# Fitting a minibinder to a strand of a DUF493 protein

The surface covered by this 89-residue minibinder centred on an exposed strand of its target, a DUF493 domain-containing protein. The strand offered backbone hydrogen bonds and hydrophobic side chains, with a helix and several charged residues nearby.

Target sequence: MAATCIDADYKGEERYTKISLAYDTDEQYKEINAALAKIHEEHKLDRSVYLTTGSNGRKIIVVEYHDDYDREAGEIFEKLMKMLKIEQCNL

Starting binder: GPLTAKQIAKIFISRIEGGEPRAKVNVMKKSGPVILYALRDHDSDPDEPEYHVNVVDKNGLPIELGEFSHALVSKDELEDWIEKFLNAN

Here is the predicted structure of the unmutated complex.
Amino acid sequence: MAATCIDADYKGEERYTKISLAYDTDEQYKEINAALAKIHEEHKLDRSVYLTTGSNGRKIIVVEYHDDYDREAGEIFEKLMKMLKIEQCNL
Amino acid sequence: GPLTAKQIAKIFISRIEGGEPRAKVNVMKKSGPVILYALRDHDSDPDEPEYHVNVVDKNGLPIELGEFSHALVSKDELEDWIEKFLNAN
Repeated sequence: MAATCIDADYKGEERYTKISLAYDTDEQYKEINAALAKIHEEHKLDRSVYLTTGSNGRKIIVVEYHDDYDREAGEIFEKLMKMLKIEQCNL
Repeated sequence: GPLTAKQIAKIFISRIEGGEPRAKVNVMKKSGPVILYALRDHDSDPDEPEYHVNVVDKNGLPIELGEFSHALVSKDELEDWIEKFLNAN
């Protein structure tokens, strides 16, 4: 079986942004946590980070921002896509 | 002595319903100190609130711990989950 890709999702509402990063392997988990640590060094935004499970049983790390950070949260999402090579993996 | 599951659940509910976006409680397991982390689920019905519960490292990042990696629980279920967690190896 080929390795699966990390899948990313972005959901924005007024004063709320949710970034979801679905993964399967321990290597992907470590990559996500390292990326989130680096993001927090670069963007000092108040955030909540938690692990959850999707309806298909897949593990998901979620990052939530609850303030008017829409532009910066969008920048964070784009950085995460690049850091985690999500588009490259899906080609 | 160490906090009981009832005391921990009360702290989480009091802080989160008091307006804190998330709460952390340092607890001692047989395997050593850990940080429990809880927050209100954004998408749950406000009349029937649910809470995400994780274990986190000192930087606030979630730790995978098998069946205790994550829970989405009501207020009534929170104490029971914490009790099971504290009693696990």

Initially, binder Tyr37 and Asn54 hydrogen-bonded to the target backbone at Val49 and Leu51, respectively. Binder Leu39, His52, Asn54 and Pro62 gathered around target Tyr50, while the binder's loops supplied salt bridges.

All structures and effects here were computed rather than measured, by comparing predicted interfaces. Each variant was built on the running best, beginning with the starting binder.

## Asn54 to Tyr, His70 to Gln

In the prediction, this variant seemed to bind less strongly than the running best. On the binder's third strand, Tyr54 still touched target Tyr50 but lacked asparagine's bond to the Leu51 backbone. On the fourth, Gln70 lost target Thr52. Binder Tyr37 also lost its backbone bond, perhaps crowded by the new ring.

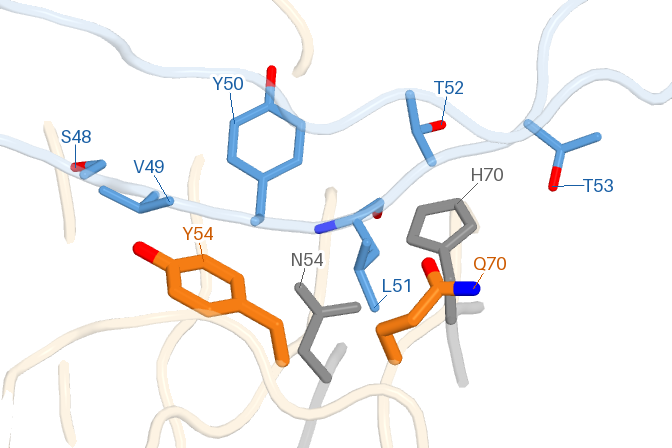
Asn54 to Tyr and His70 to Gln beside target Tyr50, Leu51 and Thr52, with old side chains gray, new ones orange and target residues blue. These views use one predicted model apiece and draw its polar contacts as dashes; the discussion ignores those that don't recur across predictions.

## Leu39 to Phe, Leu61 to Trp, His70 to Leu

Following these substitutions, predicted binding was greatly reduced. The original residues had rested against target Tyr50, Asn33 and the Leu51–Thr52 stretch, respectively. No reliable arrangement emerged for the variant, so contacts could not explain the loss.

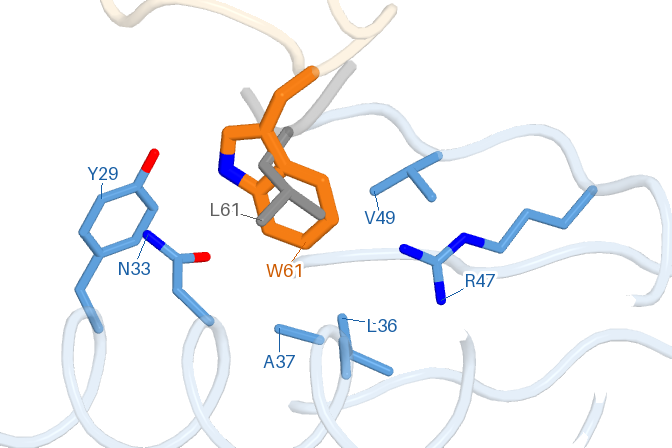
Leu61 to Trp, with target Asn33, Leu36 and Ala37.

## Asn54 to Val, His70 to Ile

This pair versus the running best: about equivalent in predicted binding. Binder Val54 kept target Tyr50 but gave up the Leu51 backbone bond, while binder Ile70 covered target Leu51 and Thr52 as histidine had. That bond was apparently dispensable here, or its loss was offset. The starting binder stayed.

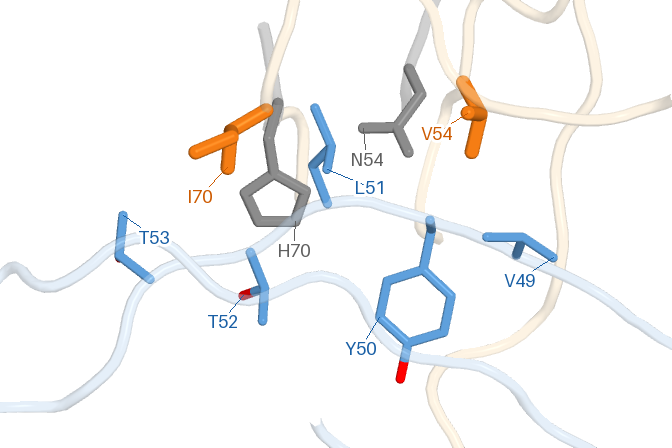
Asn54 to Val and His70 to Ile along target Val49 through Thr53.

## Leu39 to Trp, Leu61 to Phe

This variant was predicted to bind far less strongly than the running best. On the binder's second strand, Trp39 reached beyond target Tyr50 to Ser48, His66 and Glu64. Binder loop position 61 traded target Asn33 for Ala37. The binder shifted and its Tyr37 lost the backbone bond, suggesting that the larger rings fitted only by displacing it.

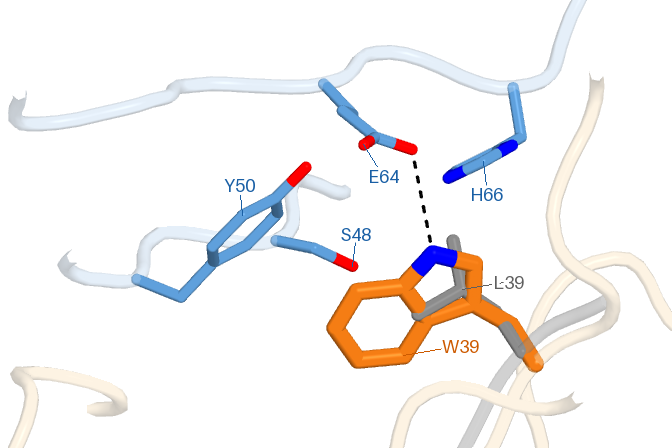
Leu39 to Trp near target Ser48, Tyr50, Glu64 and His66, with the old binder laid onto the new pose.

## Arg22 to His, Glu64 to Phe

After these loop substitutions, modelled binding was reduced. Binder His22 kept a hydrogen bond to target Ser48 but lost the Asp46 salt bridge and Arg47 backbone bond. Binder Phe64 lay against target Leu51 and Lys59, giving up glutamate's Tyr23 hydrogen bond and Lys59 salt bridge. The new packing may not have repaid those polar losses.

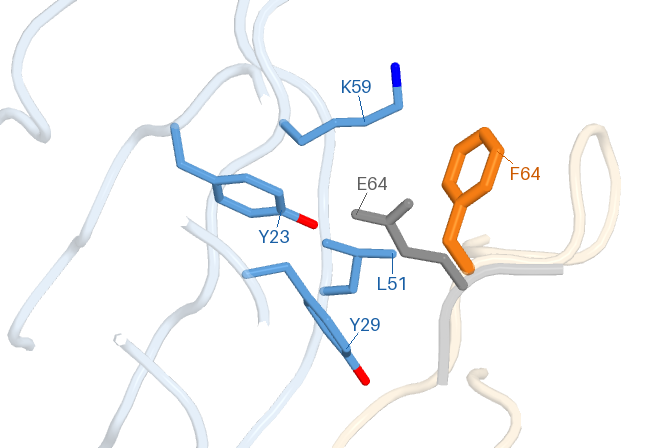
Glu64 to Phe among target Tyr23, Tyr29, Leu51 and Lys59.

## His42 to Trp, Asn54 to Met

This variant against the running best: much weaker, as computed. Binder loop residue Trp42 kept target Tyr16 and reached His66, but lost histidine's hydrogen bond to Glu13. Binder Met54 had no amide to bond with the target's Leu51 backbone, and the salt bridge to target Lys59 also disappeared. Either substitution could have been responsible.

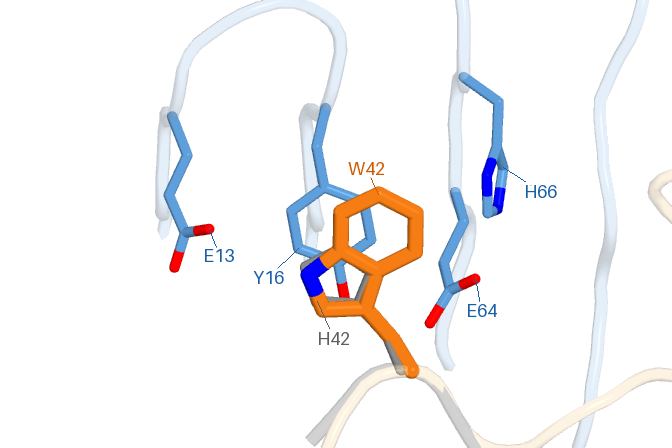
His42 to Trp beside target Glu13, Tyr16 and His66.

## Asn54 to Trp, Glu64 to Val, His70 to Leu

The modelled variant appeared to bind far less strongly than the running best. Binder Trp54 bonded to the target backbone at Val49 instead of Leu51, while binder Tyr37 lost its own bond there, possibly displaced. Binder Val64 exchanged polar contacts for packing on target Tyr29 and Leu51, and binder Leu70 kept histidine's partners.

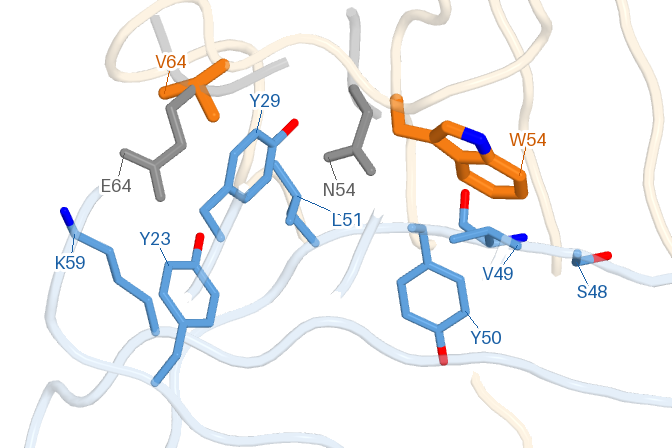
Glu64 to Val and Asn54 to Trp near target Tyr29, Val49, Tyr50 and Leu51.

## Arg22 to Phe, Asp43 to Gln, Asn54 to Trp

With these substitutions, predicted binding fell sharply. They removed the binder charges that had paired with target Asp46, Lys11 and Lys18, and added bulk beside target Tyr50. Any of this could have mattered, but the variant could not be placed with confidence.

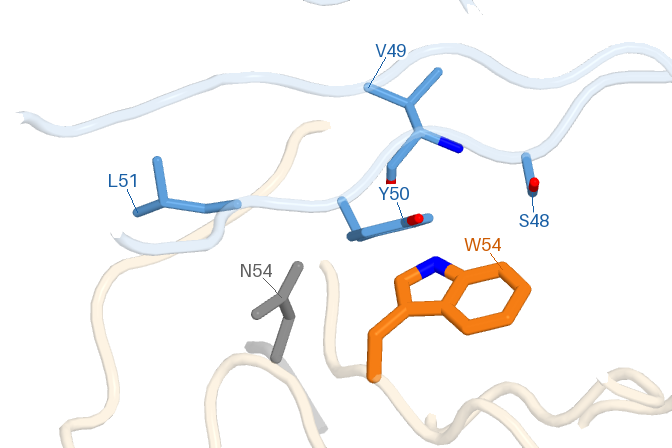
Asn54 to Trp, with target Ser48 through Leu51.

## Arg22 to His, Ile63 to Glu

This pair versus the running best: roughly equal in predicted strength. Binder His22 again kept only the bond to target Ser48, while loop position 63 merely grazed target Tyr29 before and after. This hinted that the earlier His22 variant had suffered more from its Phe64. The starting binder remained the running best.

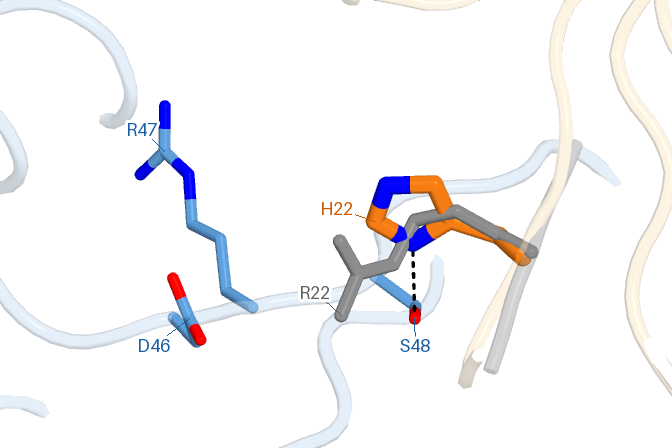
Arg22 to His beside target Asp46, Arg47 and Ser48.

## Tyr37 to Gln, His70 to Phe

This variant was predicted to bind more strongly than the running best, and both substitutions were carried forward. Binder Gln37 preserved the bond to target Val49's backbone with a slimmer side chain. Binder Phe70 extended past target Leu51 and Thr52 to Thr53, plausibly suiting their nonpolar groups. Binder Leu61 also gained target Leu36 and Val49, though it had done so in weaker variants too. Neither substitution was tested alone.

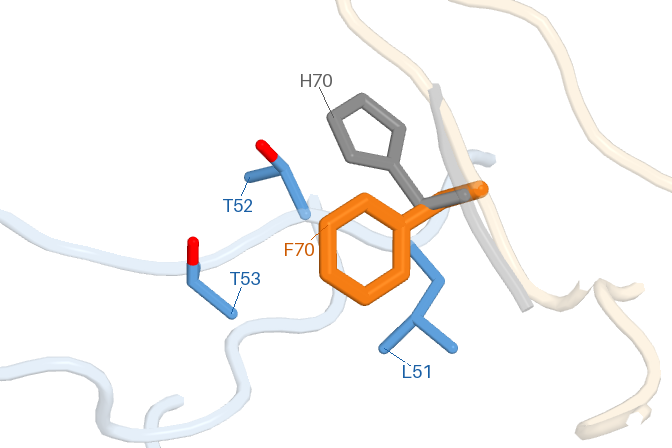
His70 to Phe against target Leu51, Thr52 and Thr53.

## Arg22 to Tyr, Glu64 to Gly

Following these substitutions, computed binding was essentially unaltered, and neither was kept. Binder Tyr22 replaced the salt bridge to target Asp46 with a hydrogen bond and packing, while binder Gly64 scarcely reached the target. New contacts from binder His52 to target Thr52 and binder Leu65 to target Tyr29 may have compensated.

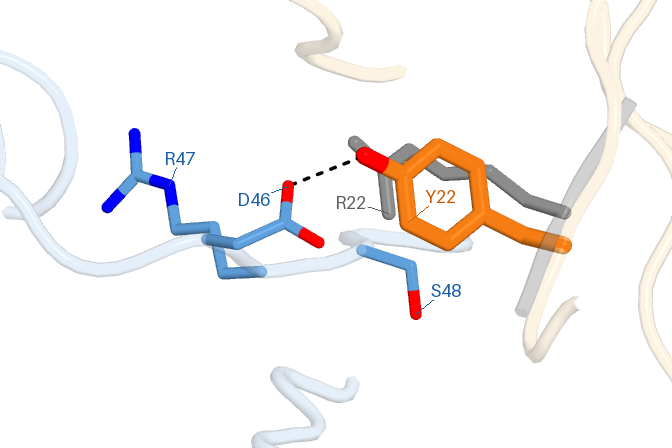
Arg22 to Tyr near target Asp46, Arg47 and Ser48.

## Asn54 to Phe, Pro62 to Ile, Phe70 to Tyr

This trio against the running best: far weaker in the prediction. Binder Ile62 retained proline's loop contacts, and binder Tyr70 hydrogen-bonded to target Thr53. However, binder positions 54 and 37 both lost their bonds to the target backbone, again suggesting that a ring at 54 disturbed its neighbour.

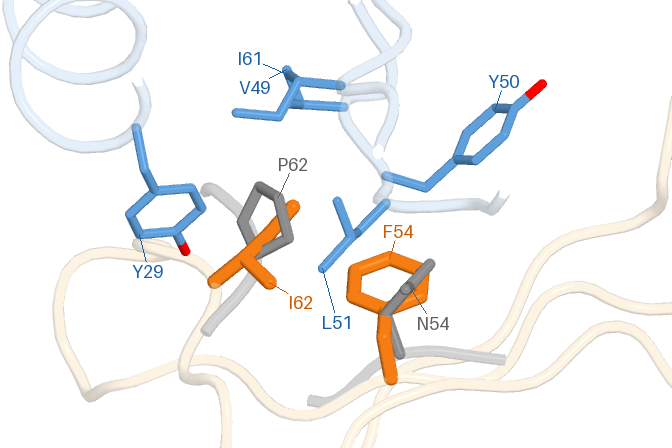
Pro62 to Ile and Asn54 to Phe around target Tyr29, Val49, Tyr50 and Leu51.

## Asn54 to Tyr, Glu64 to Gly

As modelled, this variant seemed to bind less strongly than the running best. Binder Tyr54 bonded to the target backbone at Val49 rather than Leu51, and binder Gln37 lost its hold there. Binder Gly64 shed glutamate's contacts, but glycine had been tolerated earlier, making tyrosine the likelier cause.

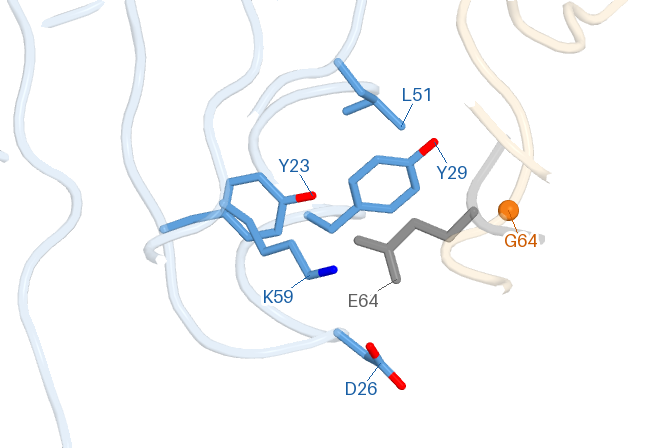
Glu64 to Gly near target Tyr23, Asp26, Tyr29 and Lys59.

## His52 to Asn, Phe70 to Tyr

After these strand substitutions, predicted binding was reduced. Binder Asn52 still met target Tyr50, and binder Tyr70 added a hydrogen bond to target Thr53 without losing packing. Binder Asn54 lost its backbone bond, but that loss had been tolerated once, so the contacts gave no clear explanation.

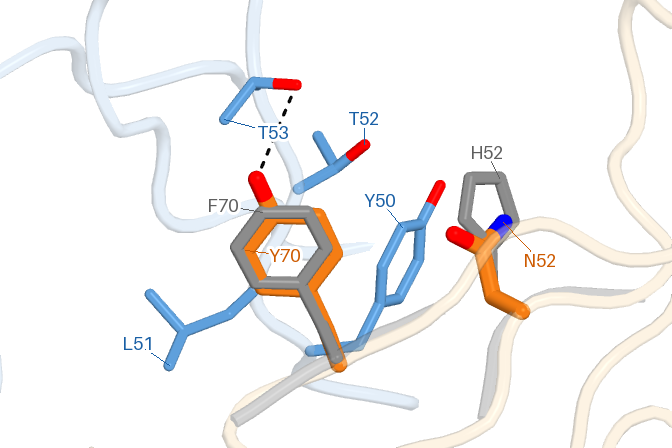
Phe70 to Tyr and His52 to Asn along target Tyr50 through Thr53.

## Leu39 to Val, Glu64 to Pro, Phe68 to Asn

This variant versus the running best: stronger, as predicted, so all three substitutions were carried forward. Binder Val39, compact and well suited to strands, touched target Ser48 as well as Tyr50. Binder Pro64 kept target Tyr29 and lost glutamate's polar bonds, but also removed a negative charge near target Asp26 and may have stiffened the loop. Binder loop position 68 made no lasting contact either way, and binder Phe70 lost target Thr53. The gain could not be assigned to one substitution.

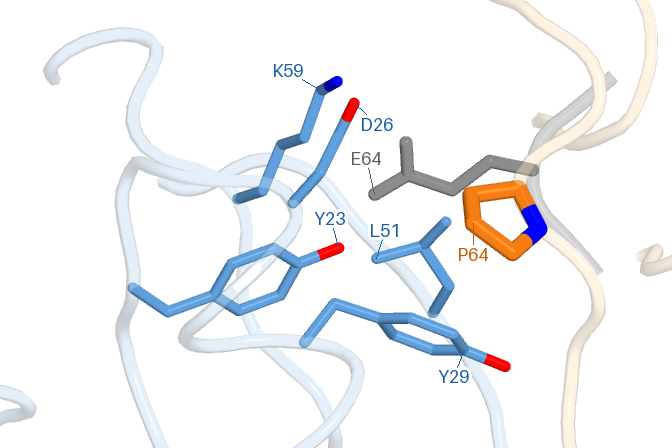
Glu64 to Pro among target Tyr23, Asp26, Tyr29 and Lys59.

## Asp41 to Asn, Asp43 to Ser, Asp57 to Val

Following these loop substitutions, expected binding was greatly reduced, and the binder's placement became uncertain. Binder Asp43 had paired with target Lys11 and Lys18, whereas binder Asp41 had only brushed the target and Asp57 had made no steady contact. Losing those salt bridges was a plausible cause, though not an isolated one.

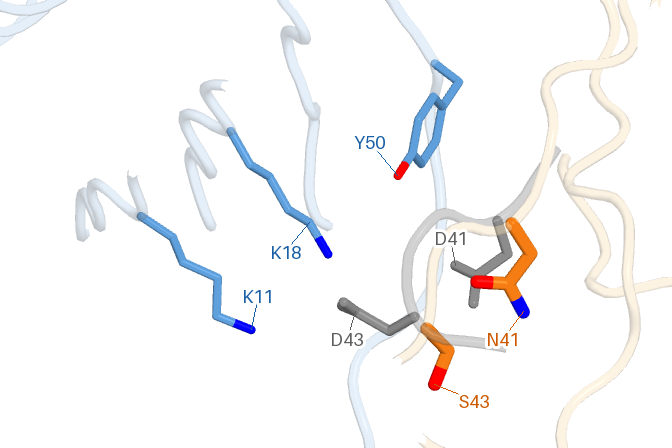
Asp43 to Ser and Asp41 to Asn near target Lys11, Lys18 and Tyr50, with the variant laid onto the earlier design's pose.

## Val39 to Arg, His42 to Gln

This pair against the running best: much weaker in modelled binding. Binder Arg39 gained a salt bridge to target Glu64 and contact with His66, but left Ser48. Binder Gln42 kept target Tyr16 and lost the Glu13 hydrogen bond. Extra bulk at 39 or that missing bond may have outweighed the new charge pair.

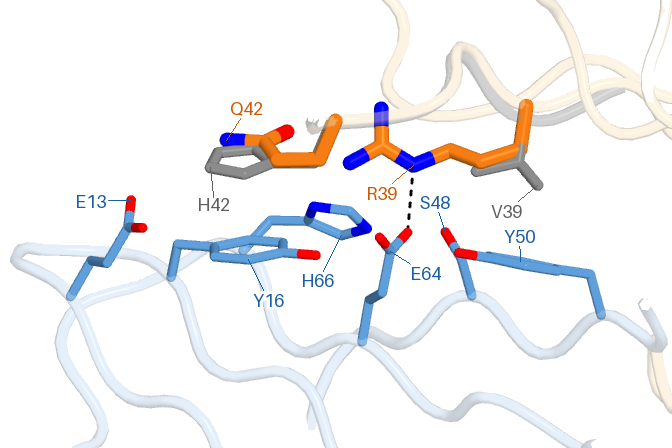
Val39 to Arg and His42 to Gln near target Glu13, Tyr16, Tyr50 and Glu64.

## His52 to Lys, Pro62 to Tyr

This variant was computed to bind far less strongly than the running best. Binder His52 had lain against target Tyr50 and Thr52, and binder Pro62 against target Val49 through Leu51. A flexible charge and a large ring may have disrupted that fit, but the complex was too uncertain to tell.

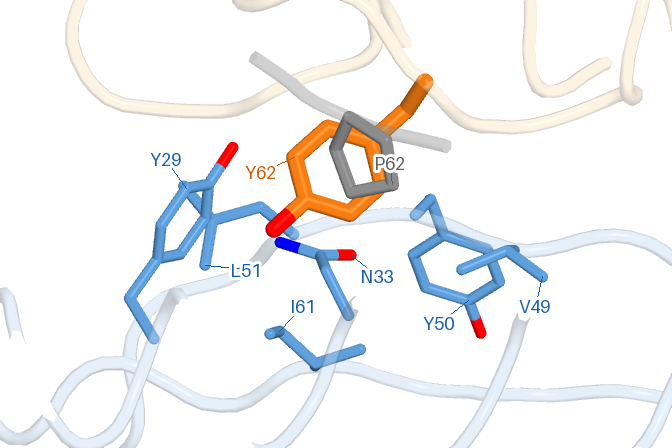
Pro62 to Tyr, with target Tyr29, Val49, Tyr50 and Leu51.

## The resulting design

The overall best combined Tyr37 to Gln, Leu39 to Val, Glu64 to Pro, Phe68 to Asn and His70 to Phe. It had a confidently modelled interface and was predicted to bind far more strongly than the starting binder.

Final binder: GPLTAKQIAKIFISRIEGGEPRAKVNVMKKSGPVILQAVRDHDSDPDEPEYHVNVVDKNGLPIPLGENSFALVSKDELEDWIEKFLNAN

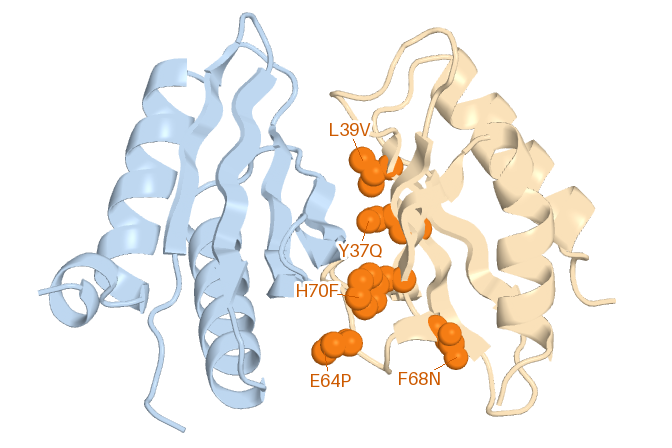
The final complex, with the target pale blue, the binder pale orange and side chains that differ from the start as orange spheres.

## What this target wants from a binder

The predictions favored a close fit around target Val49, Tyr50 and Leu51. On the binder, that meant Gln37 and Asn54 bonding to the target backbone, with Val39, His52 and Pro62 around target Tyr50. The best design also placed hydrophobic Phe70 over target Leu51 and Thr52, Leu61 against target Leu36 and Val49, and Pro64 against target Tyr29.

Among the binder's polar loop residues, the predictions favored keeping His42 for target Glu13 and Tyr16, and acidic Asp43 for target Lys11 and Lys18. The salt bridges from binder positions 22 and 64 appeared more replaceable.

They disfavored larger side chains at binder positions 39, 54, 61 and 62, even where these added contacts. Because every variant combined substitutions, each of these preferences remained an inference.